The target is a DUF86 domain-containing protein from Rothia.

Target sequence: MSRPIELRLMDIQEAIDSCFRYQKYLEVSDTQEMALDAILRNLAIIGEAVNHLPKALKDQAPEVEWRAIVGLRNFLVHQYFSVSAEEIQDILNEDLKSLRATVENFINIGGRVEPDGARFLRELSMQEDITHDDENLSLDKPAE

Starting binder sequence: PPRPSAWARAYMRKLEEALERLRRKLENGDGGEETRREIRRVEEMIREFIPILEEIYRIAAAQQ

Here is the predicted structure of the unmutated complex.
Amino acid sequence: MSRPIELRLMDIQEAIDSCFRYQKYLEVSDTQEMALDAILRNLAIIGEAVNHLPKALKDQAPEVEWRAIVGLRNFLVHQYFSVSAEEIQDILNEDLKSLRATVENFINIGGRVEPDGARFLRELSMQEDITHDDENLSLDKPAE
Amino acid sequence: PPRPSAWARAYMRKLEEALERLRRKLENGDGGEETRREIRRVEEMIREFIPILEEIYRIAAAQQ
């Protein structure tokens, strides 16, 4: 059965924090490849969790480009595509802090601030699978 | 005016790279009807994404 929305939101926060922990190693040649792999894996975790968030929740923060986050994940999990260190630095420097703040706001609404907020997240979890799953792009078919 | 997020720029680059790869596959004689279908799907994904970016720009401008 589906993972609760609150736990998926926490997965996103943890993955963002991991990206920031590895970021400094991208600038060191001896550790760059390992840091790139670790960050790419965490970006894929973010996209997976976002893909499972209800549309109604994502609609509360329409300024976040949710489709791009999920869409990029579909490329990250396939061996034919990678994201450059420069592209990763751009995501970390420009977008991850605001995403983390948005996710924290969702958690606070559902956790303890308003009784309607807790009800809101519970009602959204009844729609745990989203209807706009675009991850079926066949570009990732292996030659076998 | 604000520009697309780094997420959106990376996603668009990957869509364009996928399209270029598939087109080269056909040009080299390595692809068939499935490859043509994949090209149409990627083109559709690009066409669908452009209006989403325009809406995000409109929202960001209104919040200034």
């Amino acid at each position: 059965m589906s993972r609760p929305i609150e736990l998926r939101l926490m997965d996103i926060q943890e993955a963002i924090d991991s990206c920031f922990r590895y970021q400094k190693y991208l600038e060191v040649s001896d550790t760059q490849e390992m840091a790139l792999d670790a960050i790419l894996r965490n970006l894929a975790i973010i996209g997976e969790a976002v893909n499972h968030l209800p549309k109604a929740l994502k609609d509360q923060a329409p300024e976040v480009e949710w489709r791009a986050i999920v869409g990029l994940r579909n490329f990250l999990v396939h061996q034919y595509f990678s994201v450059s260190a420069e592209e990763i630095q751009d995501i970390l420097n420009e977008d991850l802090k605001s995403l983390r703040a948005t996710v924290e706001n969702f958690i606070n609404i559902g956790g303890r601030v308003e009784p309607d907020g807790a009800r809101f997240l519970r009602e959204l979890s009844m729609q745990e699978d989203i209807t706009h799953d675009d991850e079926n792009l066949s570009l990732d078919k292996p030659a076998e | 005016p604000p520009r697309p997020s780094a997420w959106a720029r990376a996603y668009m680059r990957k869509l364009e790279e996928a399209l270029e790869r598939l087109r080269r596959k056909l040009e080299n004689g390595d692809g068939g009807e499935e490859t043509r279908r994949e090209i149409r799907r990627v083109e559709e994904m690009i066409r669908e994404f452009i209006p989403i970016l325009e809406e995000i720009y409109r929202i960001a401008a209104a919040q200034q």

Every structure and effect described here comes from a prediction model, and no binding was measured.

## Step 1: M45R

What does M45R, in the binder's second helix, do to the starting design, our first baseline? Predicted affinity stays about level. Methionine packs against target L137, whereas arginine forms a salt bridge with target D134 but lies near the positive target R67. Attraction and repulsion may cancel, and the baseline keeps M45.

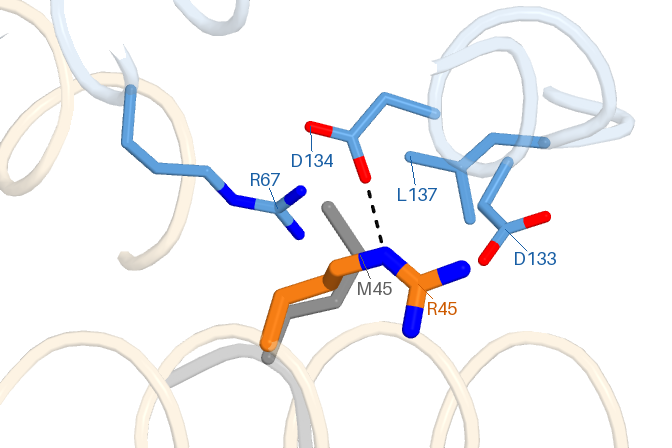
M45R near target R67, D134 and L137, with the old side chain gray, the new one orange and target residues blue. Here and below, any dashes link polar atoms that lie close in one sampled model; only those that persist from model to model count as bonds in the text.

## Step 2: A6K and W7Y

How do A6K and W7Y, at the start of the first helix, fare together? They are predicted to be severely damaging and are dropped. In the baseline, A6 rests on target D90 and I91, while W7 lies among target L43, I69, L72, I91 and L96. Both make backbone hydrogen bonds to target D95. The variant cannot be placed reliably, so its contacts cannot show which change is responsible.

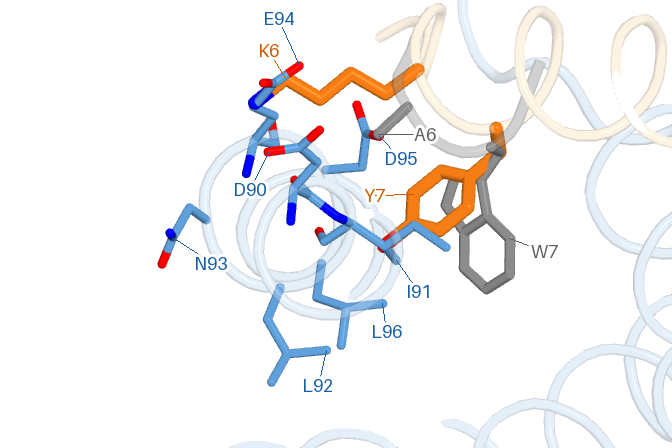
A6K and W7Y laid onto the earlier pose, beside target D90, I91, D95 and L96.

## Step 3: A10V

What about A10V, a turn further along? It is predicted to improve binding and joins the baseline. Alanine touches target L72, while valine packs on target E87 and I91, its extra methyl groups plausibly filling space there. The pose also shifts: binder R21 reaches target F81, and binder R3 and R9 lose salt bridges to target E94 and D90, respectively.

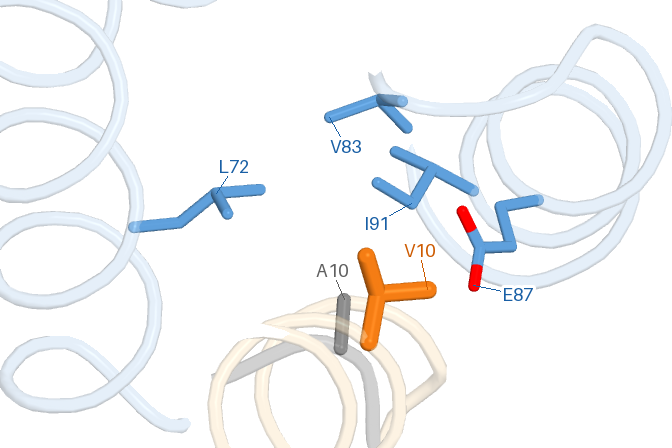
A10V among target L72, V83, E87 and I91.

## Step 4: E48I

Does E48I, in the second helix, make a difference? Predicted affinity falls sharply, so E48 stays. Neither side chain holds a steady contact with the target in this comparison. Elsewhere, binder R3 and R9 regain their salt bridges and R21 leaves target F81, but the contacts do not explain so large a loss.

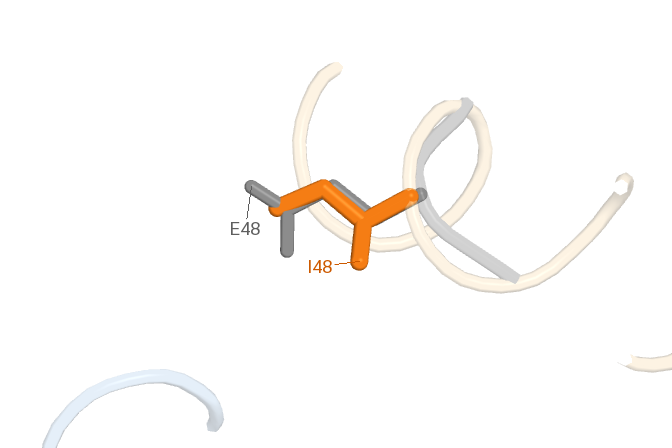
E48I with the old binder laid onto the new pose, and no target residue close enough to draw.

## Step 5: F49L and A60R

What follows from pairing F49L and A60R in the second helix? The variant is a far poorer predicted binder and is set aside. F49 packs on target A68, whereas leucine only grazes target R67. A60 has no steady partner, but arginine bonds to the backbone of target E63 and forms a salt bridge with target E65. The pose shifts, and losing the ring may outweigh the new bonds, though neither change is tested alone.

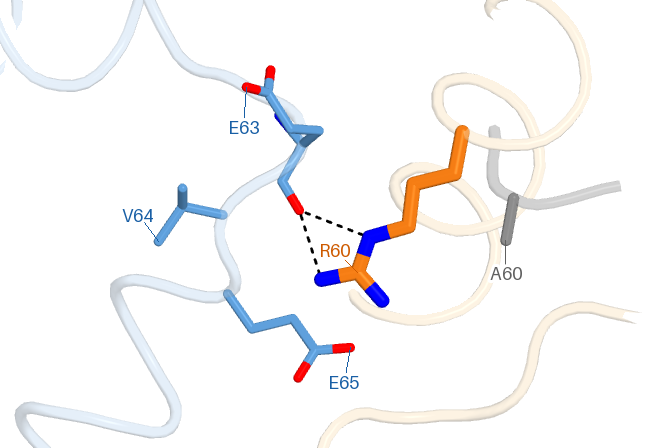
A60R near target E63, V64 and E65, with the old binder laid onto the new pose.

## Step 6: W7Y

How does W7Y do by itself? It is computed to be favorable and is carried forward. Tyrosine gives up target L43 but keeps target A68, I69, L72, I91 and L96, along with the backbone bond to target D95. The smaller ring may fit this hydrophobic pocket more comfortably. That casts suspicion on A6K in step 2, although the baseline has since acquired V10.

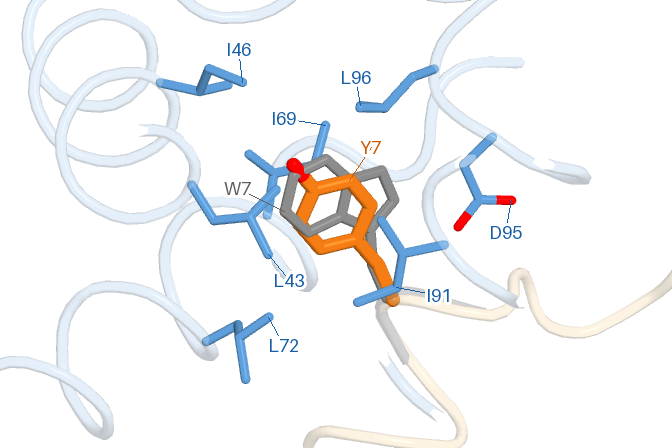
W7Y among target L43, I69, L72, I91, D95 and L96.

## Step 7: P4M and I56Y

What happens with P4M in the opening loop and I56Y in the second helix? Together they are predicted to impair binding greatly, and neither is kept. Proline and methionine both just brush target E65. I56 packs on that glutamate, while tyrosine finds no steady contact. The lost packing could matter, as could the loss of proline's rigidity.

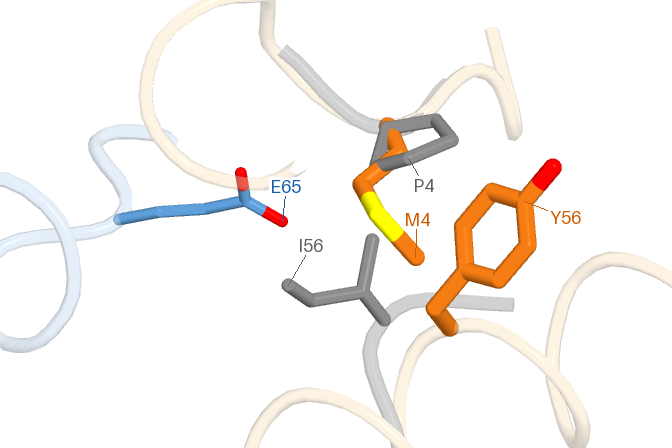
P4M and I56Y near target E65.

## Step 8: K14L and A60R

What if K14L, in the first helix, accompanies A60R? Predicted affinity rises, and both enter the baseline. Leucine keeps lysine's packing on target F75 and F81, a natural setting for a nonpolar side chain, but gives up its contacts with target S82, V83 and E87. As the pose shifts, binder R13 takes over the hydrogen bond to the backbone of target S82. R60 again engages the acidic target E63 and E65. Either change could supply the gain, and R60's presence here makes F49L the likelier problem in step 5.

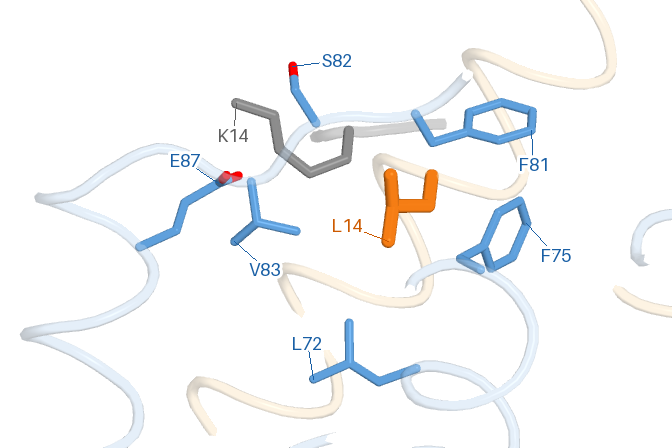
K14L beside target F75, F81, S82, V83 and E87.

## Step 9: L15R

What does L15R do at the neighboring position? It is predicted to be tolerated, with no real gain, so L15 remains. Arginine's long stem preserves leucine's packing on target F75, and the residue adds a hydrogen bond to the backbone of target G71 and a salt bridge with target E135. Binder Y11 loses its contact with target F75, however, which may offset these additions.

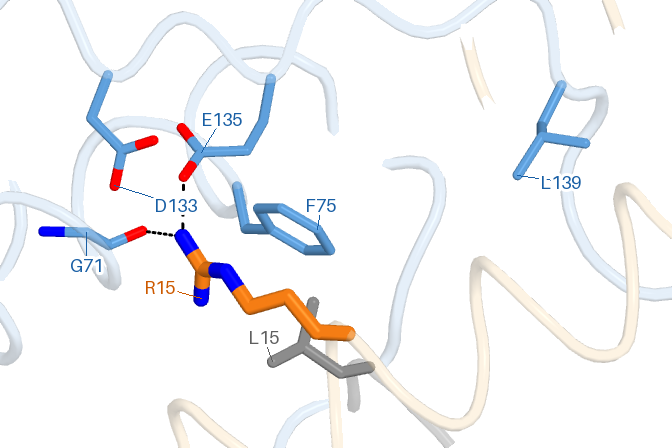
L15R near target G71, F75 and E135.

## Step 10: A18R and E48I

How do A18R and E48I, one in each helix, combine? The pair is computed to be roughly neutral and is not adopted. A18 packs on target F75 and F81, while arginine trades the latter for target L139. In this baseline E48 forms a salt bridge with target R67, which isoleucine hardly reaches. Either E48I costs less than in step 4, or A18R compensates.

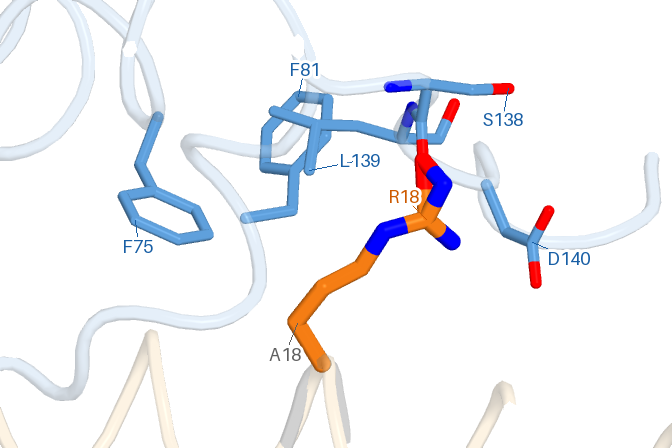
A18R beside target F75, F81 and L139.

## Step 11: E48I and E54A

And if E48I comes with E54A, also in the second helix? Predicted binding is again little changed, and the baseline stands. The salt bridge to target R67 disappears, and position 54 has no steady target contact either way. New hydrogen bonds from binder Y11 to target D134 and from binder R41 to target N136 may make up the difference. The cost of replacing E48 seems to depend on context.

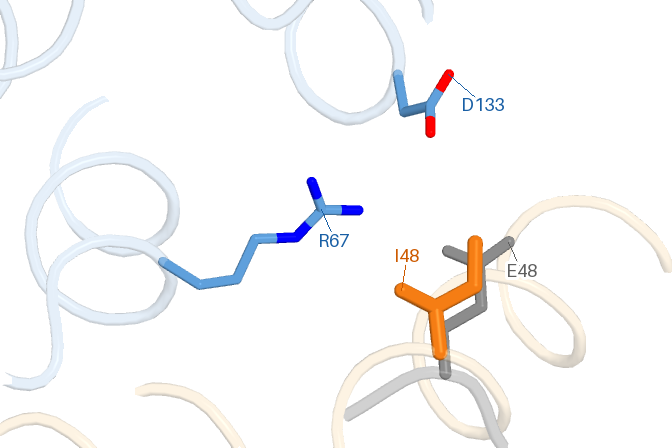
E48I near target R67 and D133.

## Step 12: S5A

What comes of S5A, in the opening loop? It is computed to be unfavorable, so serine stays. Serine's side chain hydrogen-bonds to target E65, whereas alanine can bond to it only through the backbone. The missing hydroxyl is a plausible cause, though binder E48 also loses its salt bridge to target R67.

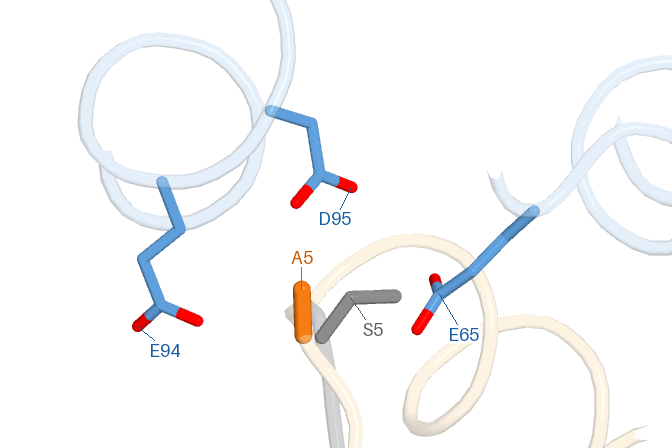
S5A near target E65, E94 and D95.

## Step 13: V42I

Does V42I, in the second helix, alter anything? Predicted affinity holds about steady, and V42 is retained. Valine has no consistent target contact, and isoleucine only skims target L139. One extra carbon at the rim probably buries too little surface to count.

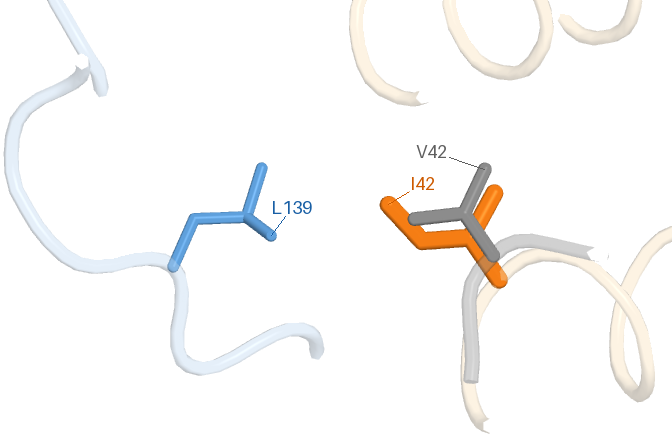
V42I near target L139.

## Step 14: Q63I

What about Q63I, near the binder's C-terminus? It is predicted to be tolerated without benefit and is left out. Glutamine packs on and hydrogen-bonds to target E63, while isoleucine keeps only the packing. That bond appears to be worth little, perhaps because water competes for it.

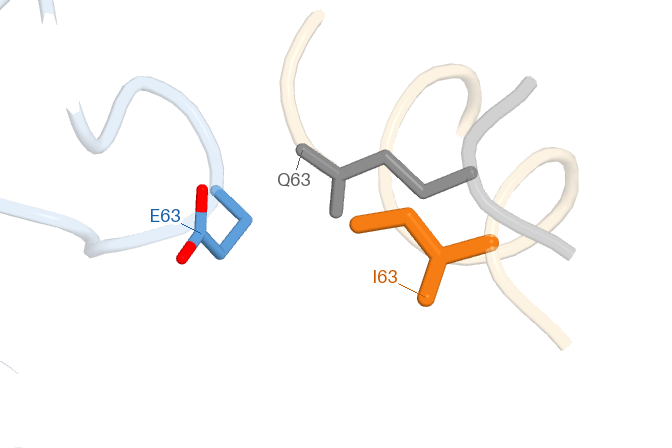
Q63I beside target E63.

## Step 15: L14Y

How does L14Y fare in the first helix? It gives a poorer predicted binder, so leucine stays. Tyrosine still packs on target F75 and F81 and adds target L139. However, binder A18 loses both phenylalanines, and binder R13 no longer packs on target E87. The bulky ring may be holding its neighbors off the surface.

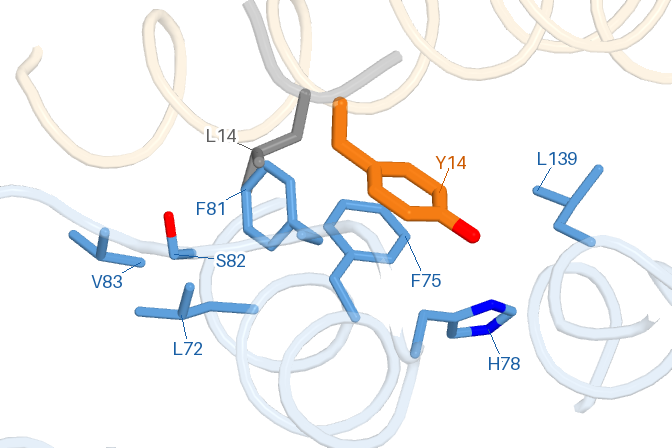
L14Y among target F75, F81, V83 and L139.

## Step 16: L15V

What is the effect of L15V, one residue along? It is computed to be strongly unfavorable and is discarded. Valine still touches target F75, but the pose shifts, and binder Y11, R21 and E38 lose contacts with target A68, Y80 and S138, respectively. Since both leucine and arginine serve here, the position may need more reach than short, branched valine offers.

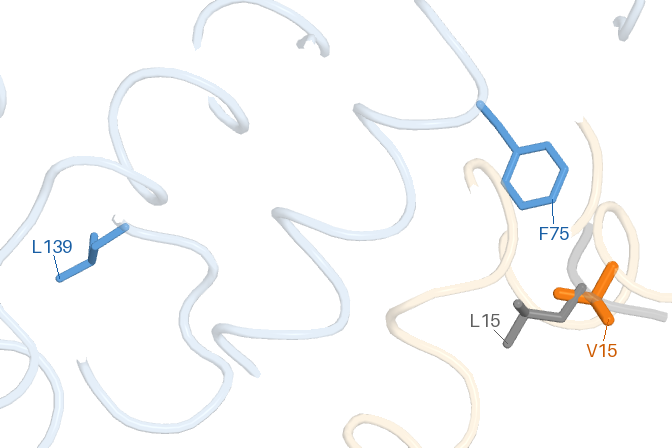
L15V near target F75 and L139.

## Step 17: Y11F and E17D

What do Y11F and E17D do together in the first helix? Predicted affinity drops steeply, and the baseline is unchanged. Phenylalanine keeps tyrosine's packing on target A68, G71 and F75, whereas the shorter aspartate loses glutamate's contact with target F81. That loss may contribute, but the effect of removing Y11's hydroxyl cannot be separated from it.

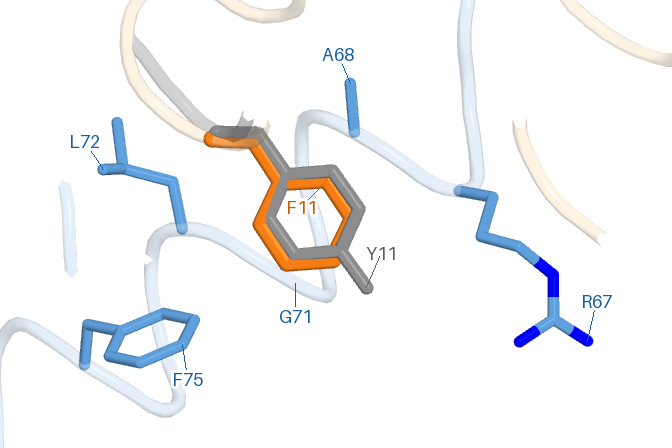
Y11F beside target A68, G71 and F75.

## What this target wants

The best design carries W7Y, A10V, K14L and A60R. It is a far better predicted binder than the start, with a confidently modelled interface.

Final binder sequence: PPRPSAYARVYMRLLEEALERLRRKLENGDGGEETRREIRRVEEMIREFIPILEEIYRIRAAQQ

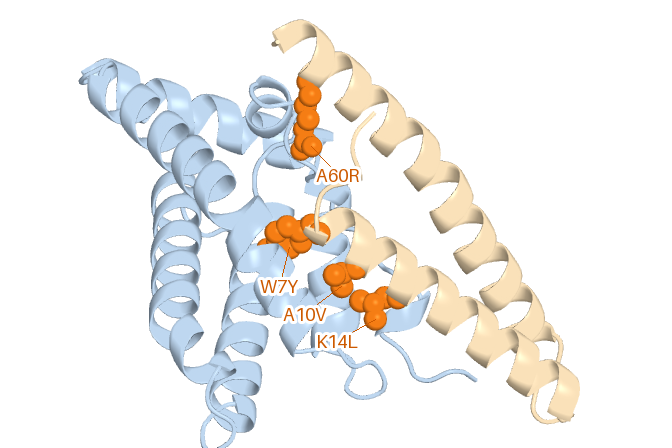
The final complex, with the target pale blue, the binder pale orange and side chains that differ from the start as orange spheres.

The predictions favor a closely fitted first helix. Binder position 7 prefers tyrosine to tryptophan in the pocket around target I69, L72, I91 and L96, and position 10 prefers valine to alanine beside target I91. Against target F75 and F81, position 14 does better with leucine than tyrosine, while position 15 needs a side chain with the reach of leucine or arginine.

Around this core, the favored design meets target E65 with a hydroxyl at binder position 5 and an arginine at 60, although that arginine is never tested alone. Extra salt bridges at binder positions 15 and 45 bring no predicted gain, and changes at 42 and 63 matter little.

The predictions argue against S5A, L14Y and L15V, and make E48I a risk. Evidence from paired changes also suggests, less firmly, keeping binder A6 small and leaving P4, Y11, E17, F49 and I56 as they are.